# Nanobody replacements against a Leeia DjlA domain protein

The target was the co-chaperone DjlA N-terminal domain-containing protein from Leeia.

Target sequence, possibly a single domain: MKHYALNSPEAMARILAMMIITDADVHPHEIELLDELNIYDVIGISRESFTQVFHDYLGDLSDEMDAEGHVQLVSSARLDEMLDCVTDPKKRLLTAAILLDISKSDHDLSEVEIAVFQHILAHWHITLDDIQSAMSEL

Starting nanobody, numbered sequentially along the chain: QVQLVESGGALVQPGGSLRLSCAASGFRSLRRVLRWYRQAPGKEREWVAGMTMFLGETSYEDSVKGRFTISRDDARNTVYLQMNSLKPEDTAVYYCNVKIGRDYWGQGTQVTVSS

Folding the sequences together gives this model.
């Protein structure tokens, strides 16, 4: 798996990319949603660099293919390794809030996406109340 | 509704200091960046400084680095621009800005640096 610096924009972006791919049905609206949610500015990554992170993640999945061309889109070991690259509590909370906003915009959220999101919250020790408090209006 | 209200603009001598305020309300701040821009007479509006509202990460245009500091109060209602070592070329109307689909601007506050 490609190495990113701890708490880097790329480490956060890779988690977002994994969730987008987990749907297995990447629509242009999901990419447009990132602009609408102001993701690039708030995590400090350019659209070009995010696209590179996305491609690098697809390459990492390809490297995990078995002899029959099968790969797990989500593995607990890969997910935990990625989550451990974001150690700052505020960055964890921001990432979780962005994932929730993405899920709210997609009415066809799969059982896999829900399970992955719950796993992320459990791994980082974040509750939905924590996210809702962070999303409070000024 | 989104409200941004700048204040603190004044006439100061070169080398002086000012603190500008932006009172901000009517939006969720988690995914927002609050920015200061300025516009000198006859020039285009230019970016000065920015702060990610949740993480508090700051960035500055090169000509103001080390002289200007963006910050916010604990209540998270007001963002400040502390301007030190002011120069005549800092003379401008200063605006705070947030983008929520589209750009929102305050009314601006005039800073004049002159002897």
């Amino acid at each position: 798996m490609k190495h990113y610096a701890l708490n880097s924009p790329e480490a956060m972006a890779r988690i977002l990319a994994m969730m987008i791919i987990t749907d297995a049905d990447v629509h242009p609206h999901e990419i447009e949603l990132l602009d609408e949610l102001n993701i690039y500015d708030v995590i400090g990554i350019s659209r070009e660099s995010f696209t590179q992170v996305f491609h690098d993640y697809l390459g990492d999945l390809s490297d995990e293919m078995d002899a029959e061309g099968h790969v797990q889109l989500v593995s607990s070991a890969r997910l935990d390794e990625m989550l451990d690259c974001v150690t700052d509590p505020k960055k964890r909370l921001l990432t979780a809030a962005i994932l929730l906003d993405i899920s709210k915009s997609d009415h066809d959220l799969s059982e896999v996406e829900i399970a992955v999101f719950q796993h992320i919250l459990a791994h980082w020790h974040i509750t939905l109340d924590d996210i809702q408090s962070a999303m409070s209006e000024l | 509704q989104v409200q941004l209200v700048e204040s603190g603009g004044a006439l100061v001598q070169p080398g002086g200091s000012l603190r500008l305020s932006c009172a901000a309300s009517g939006f969720r701040s988690l995914r927002r960046v609050l920015r200061w821009y300025r516009q000198a007479p006859g020039k285009e509006r230019e970016w000065v400084a920015g702060m990610t509202m949740f993480l508090g990460e700051t960035s500055y245009e090169d000509s103001v680095k080390g002289r200007f500091t963006i910050s916010r109060d604990d209540a998270r209602n007001t963002v400040y621009l502390q301007m030190n070592s002011l120069k005549p070329e800092d003379t401008a109307v200063y605006y705070c800005n947030v983008k929520i689909g589209r750009d929102y601007w305050g009314q601006g506050t005039q800073v004049t640096v002159s002897s």

All structures and binding effects described here were computed, and none was measured.

## 1. R28I+R31F

In the binder's CDR1, R28 touched target M135 and E137, while R31 hydrogen-bonded to target L37 and N38 and formed a salt bridge with D101. The candidate was predicted to bind far worse. It could not be placed reliably, possibly because neither hydrophobic side chain could supply arginine's polar bonds.

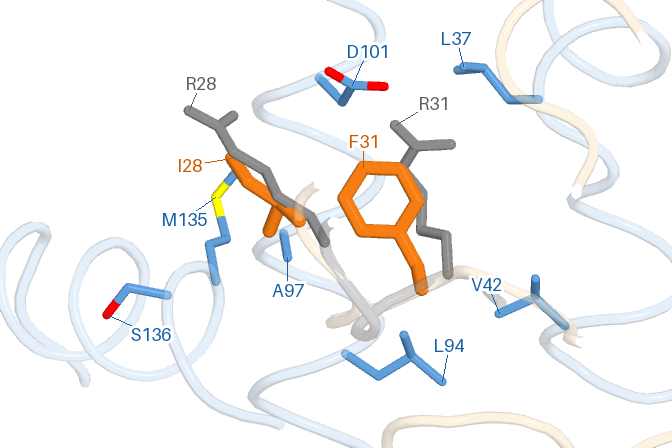
R28I+R31F near target L37, D101 and M135, with old side chains gray, new ones orange and target residues blue. Here and below, any dashes link polar atoms that lie close in one sampled model; some don't hold up in repeat predictions, and the text doesn't count them.

## 2. F27Y+R35K+L55F

Binder F27 shared a backbone hydrogen bond with target L138, R35 paired with target D41, and L55 in CDR2 lay against target K90, K91 and L94. These replacements were expected to reduce affinity sharply. No dependable structure emerged to explain why such conservative changes cost so much.

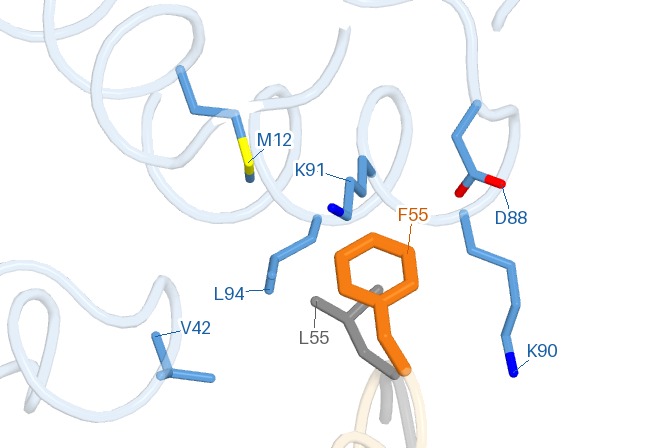
L55F overlaid on the earlier pose, beside target K90, K91 and L94.

## 3. F27W+L30F

Binder F27 rested on target L138, and L30 sat among target L94, A97, A134 and M135. Predicted binding was about the same, and the working design was kept. W27 made no lasting contact, although binder S29 took over the backbone bond to L138. F30 met target L94, A97, D101 and M135, suggesting room for a ring there.

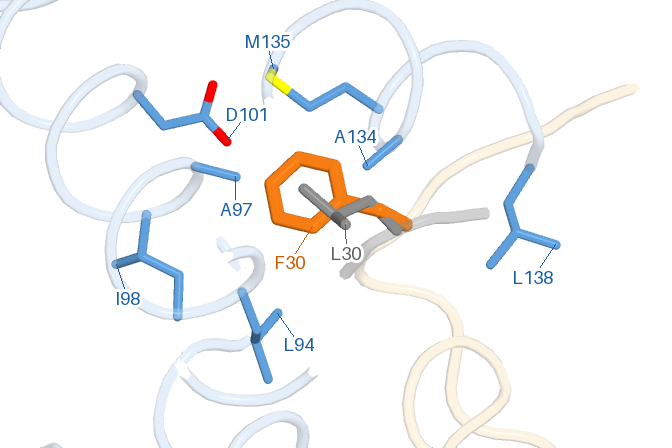
L30F among target L94, A97, D101 and M135.

## 4. G26R+L30V

In CDR1, G26 only grazed target E137 and L138, whereas L30 covered the target's hydrophobic patch around L94 and M135. This candidate came out far behind in the prediction. Its position was uncertain; valine may have been too short, or the loop may have needed glycine's flexibility.

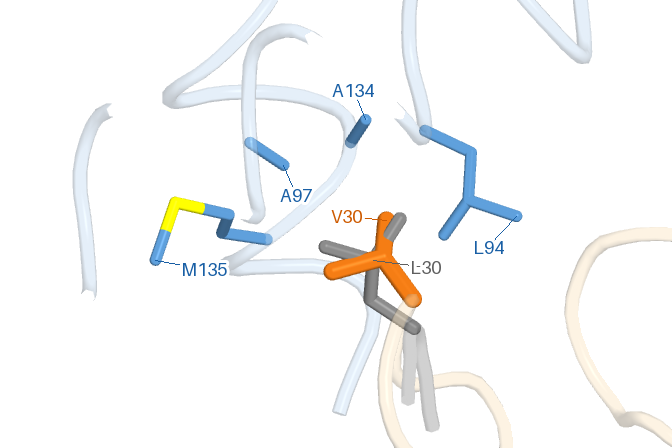
L30V with target L94, A97, A134 and M135.

## 5. R28H+L55W

Binder R28 hydrogen-bonded to the backbone of target M135, and L55 leaned on target K90, K91 and L94. The pair was predicted to destabilize the complex greatly, and no clear binding geometry remained. As in candidate 2, a ring at position 55 may have fitted poorly, though neither candidate isolated it.

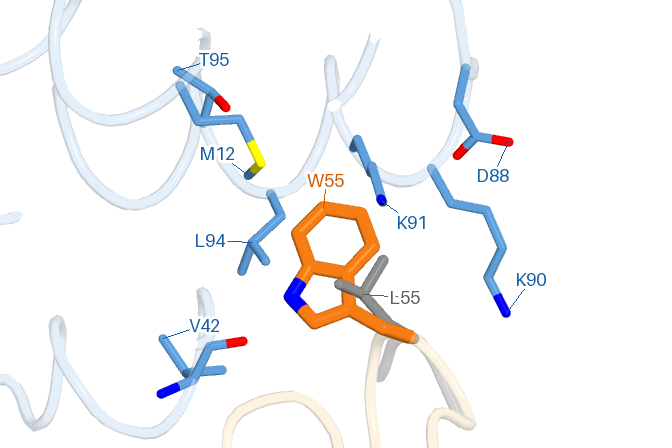
L55W superimposed on the earlier pose, near target K90, K91 and L94.

## 6. L30I+R31Y

Binder L30 contacted target L94, A97, A134 and M135, and R31 held the salt bridge to target D101. The candidate was a far better predicted binder and became the working design.

I30 touched only target L94 and M135. Y31 nestled against target L37, I39, V42, L94 and I98, hydrogen-bonding to D101 and the backbones of A97 and I98. Binder F27 lost its hold on target L138. Tyrosine probably suited this site because its ring covered hydrophobic surface while its hydroxyl satisfied polar groups, although I30 may have contributed.

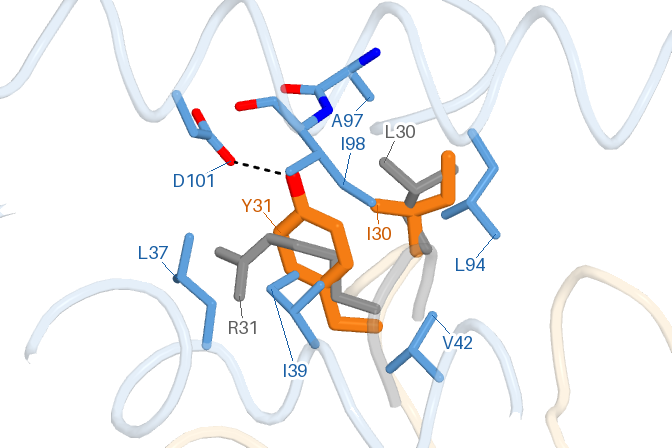
L30I+R31Y amid target L37, V42, L94, I98 and D101.

## 7. Y31F+V33I+R35K

Alongside Y31 and its hydrogen bonds, binder V33 touched target D41 and V42, and R35 paired with D41. A large reduction in affinity was expected. F31 kept much of the packing but no hydrogen bonds, I33 lost V42, and K35 found no steady partner. The missing hydroxyl was a plausible cause, though not separable from the other changes.

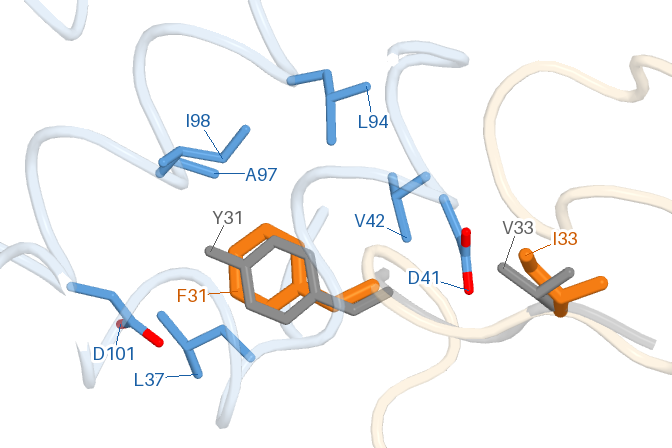
Y31F+V33I beside target D41, V42, A97, I98 and D101.

## 8. Y31R+T52K

Binder Y31 occupied the site between target L37 and D101, and T52 in CDR2 touched target V42. This candidate was predicted to bind worse than the working design. R31 recovered the D101 salt bridge, and K52 hydrogen-bonded to the V42 backbone. These gains apparently did not make up for tyrosine's broader packing and hydrogen bonds.

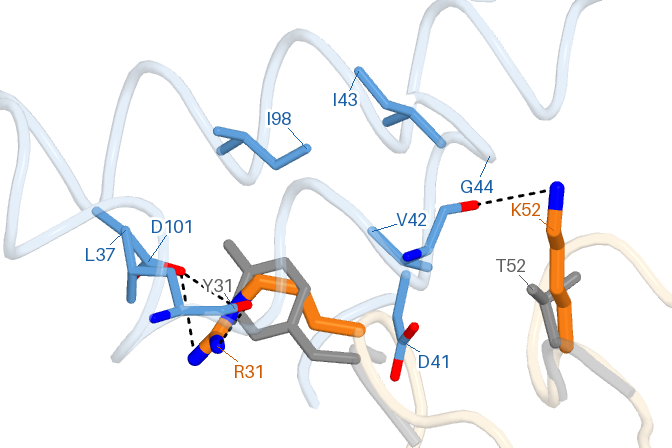
Y31R+T52K with target L37, V42, I98 and D101.

## 9. V33Q+L55Y+E57P

Binder V33 lay against target D41 and V42, L55 met target K90, K91 and L94, and E57 formed a salt bridge with K91. The prediction put the candidate far behind, without a trustworthy placement. Proline removed a complementary charge and may have distorted CDR2, while the larger side chains may have crowded the interface.

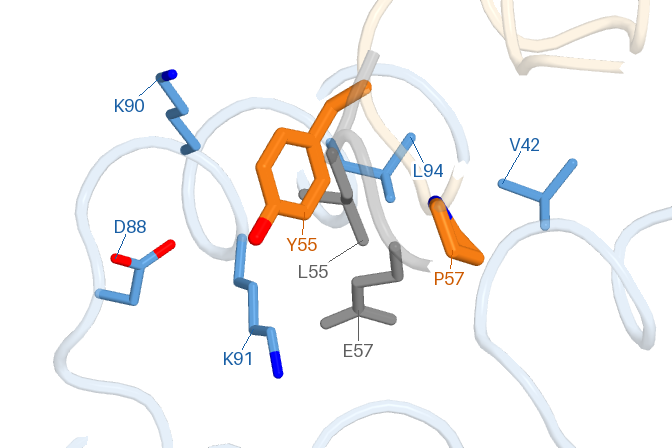
L55Y+E57P near target K90, K91 and L94.

## 10. F54T+E57D+G101P

Binder F54 packed against target K90, L93, L94 and A134, E57 paired with target K91, and G101 in CDR3 brushed target E36. The result was a much poorer predicted binder. Its contacts could not be assigned, but losing the aromatic ring, shortening the acid or stiffening CDR3 could each have mattered.

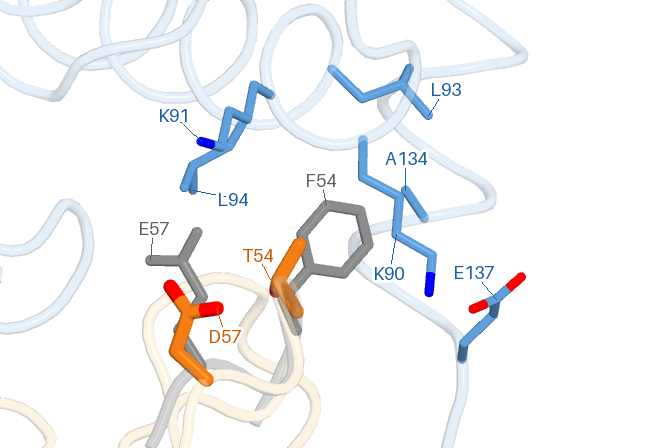
F54T+E57D beside target K90, K91, L93 and A134.

## 11. R28T+I100A+G101A

Binder R28 now rested on target L138, I100 had no consistent partner, and G101 skimmed target E36. The replacements were expected to enhance affinity and were carried into the working design.

The new residues made only glancing contacts. However, binder Y31 and K99 gained backbone hydrogen bonds to target N38, while I30 lost target L94. Less bulk at positions 28 and 100 may have let the loops settle around N38.

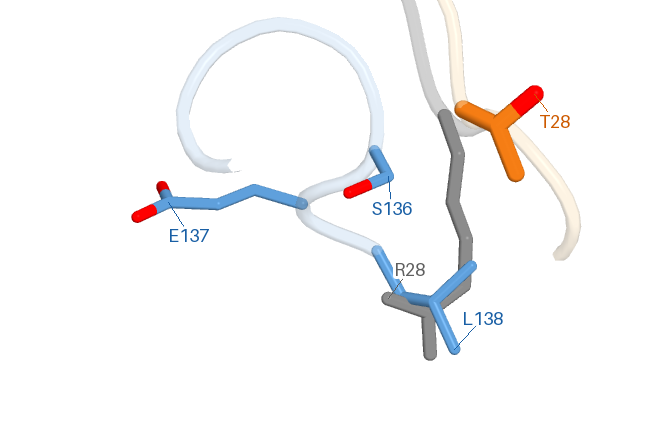
R28T next to target S136, E137 and L138.

## 12. Y31N+R35T+L55R

Binder Y31 bonded to target N38, A97, I98 and D101, R35 paired with target D41, and L55 contacted target K90, K91 and L94. Severe destabilization of the complex was predicted, with no reliable arrangement. Asparagine probably could not fill tyrosine's space, and arginine may have been repelled by the target lysines.

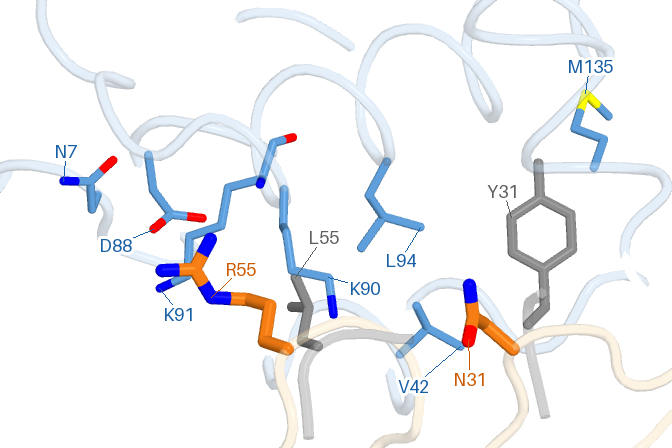
Y31N+L55R laid over the earlier pose, with target V42, K90, K91 and L94.

## 13. R35A+T52V

Binder R35 formed the salt bridge to target D41, while T52 only just reached D41 and V42. The candidate came out ahead in the prediction and became the working design.

A35 made no steady contact, but binder K99 took over the pairing with D41, and V52 packed against target V42. Exchanging threonine's hydroxyl for a methyl group likely suited that hydrophobic neighbour, while K99 seemed to make R35 dispensable.

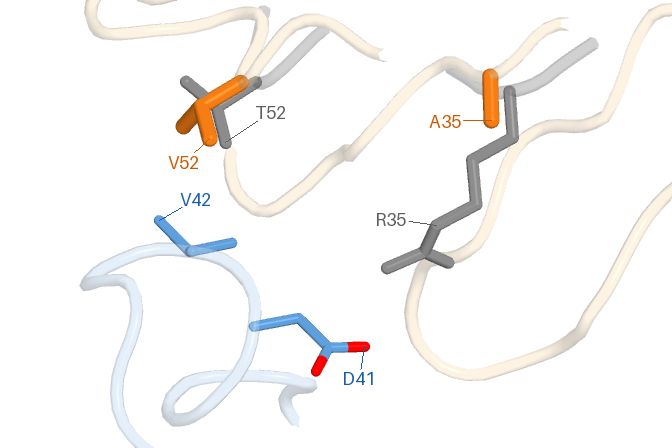
R35A+T52V facing target D41 and V42.

## 14. I30L+V33I+V52A

Binder I30 touched target M135 and L138, V33 met target D41 and V42, and V52 also met V42. Predicted binding was far worse. The new side chains kept those partners, and L30 added target A134. Elsewhere, binder F54 lost target L93 and A134, and Y31 lost its bond to target N38. Small changes in shape may therefore have unsettled the neighbouring aromatic residues.

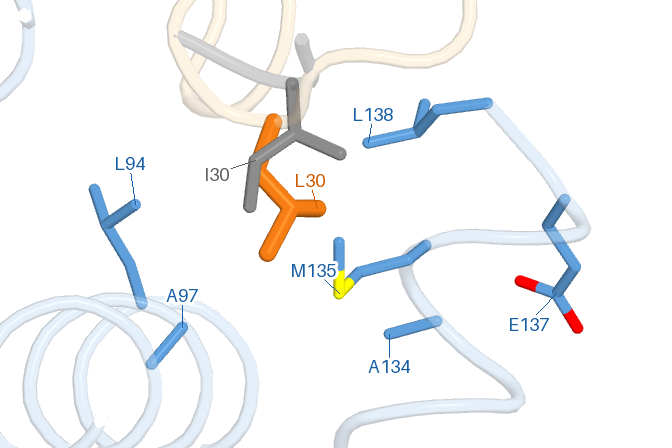
I30L near target A134, M135 and L138.

## 15. I30W+F54E+A100S

Binder I30 lay on target M135 and L138, F54 covered target K90, L93, L94 and A134, and A100 grazed target N38. The candidate was a far poorer predicted binder, and its orientation was unresolved. Glutamate probably suited the largely hydrophobic patch badly, and tryptophan may have been too bulky.

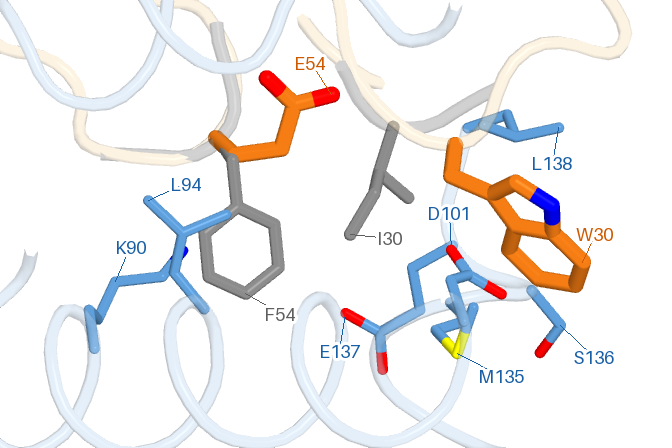
I30W+F54E overlaid on the earlier pose, near target K90, L94, M135 and L138.

## 16. F27H+K99M

Binder F27 scarcely reached target L138, whereas K99 in CDR3 bonded to target N38 through its backbone and paired with D41. The replacements were expected to reduce affinity greatly. Neither new residue held a contact, and the binder shifted, losing the bond from Y31 to target N38. With R35 already gone, removing D41's remaining charged partner was the likely cause.

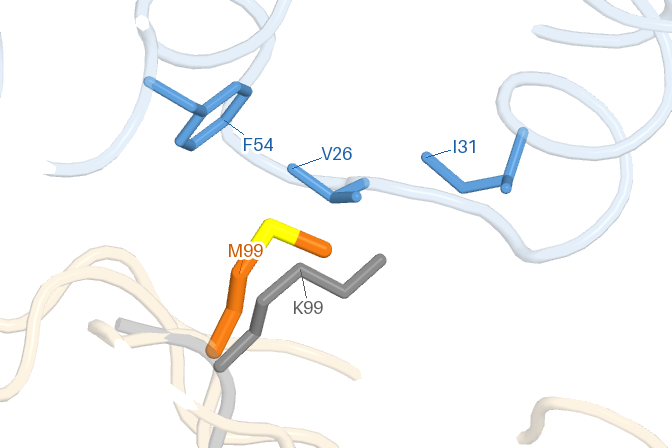
K99M with the old binder laid onto the new pose, near target V26, I31 and F54.

## What the predictions favor

The best design was candidate 13, carrying R28T+L30I+R31Y+R35A+T52V+I100A+G101A. It was predicted to bind far better than the starting nanobody, with a confidently modelled interface.

Final sequence: QVQLVESGGALVQPGGSLRLSCAASGFTSIYRVLAWYRQAPGKEREWVAGMVMFLGETSYEDSVKGRFTISRDDARNTVYLQMNSLKPEDTAVYYCNVKAARDYWGQGTQVTVSS

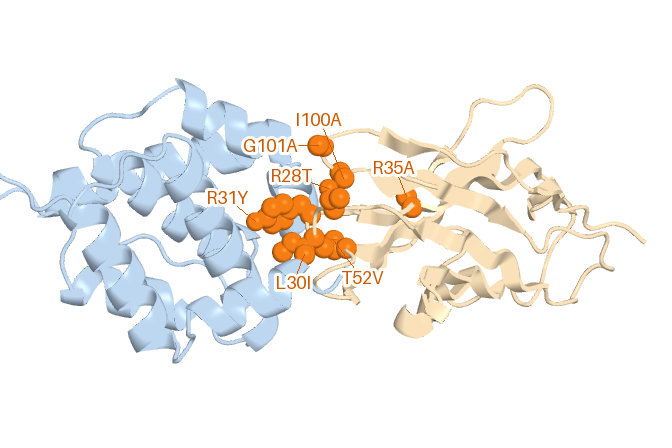
The final complex, with the target pale blue, the binder pale orange and side chains that differ from the start as orange spheres.

Because replacements always came in groups, preferences at single positions remained inferences. The predictions favored tyrosine at binder position 31, combining hydrophobic packing with hydrogen bonds around target A97, I98 and D101. They also favored aromatic F54 and aliphatic L55 around target L94, isoleucine at 30 against target M135, and compact valines at 33 and 52 against target V42. Complementary charges completed the interface, with binder E57 meeting target K91 and binder K99 meeting target D41. Small residues sufficed at peripheral positions 28, 100 and 101.

The predictions disfavored combinations that removed the binder's Y31 hydroxyl or F54 ring, put a ring or positive charge at 55, enlarged V33, altered E57, or left target D41 without a positive partner.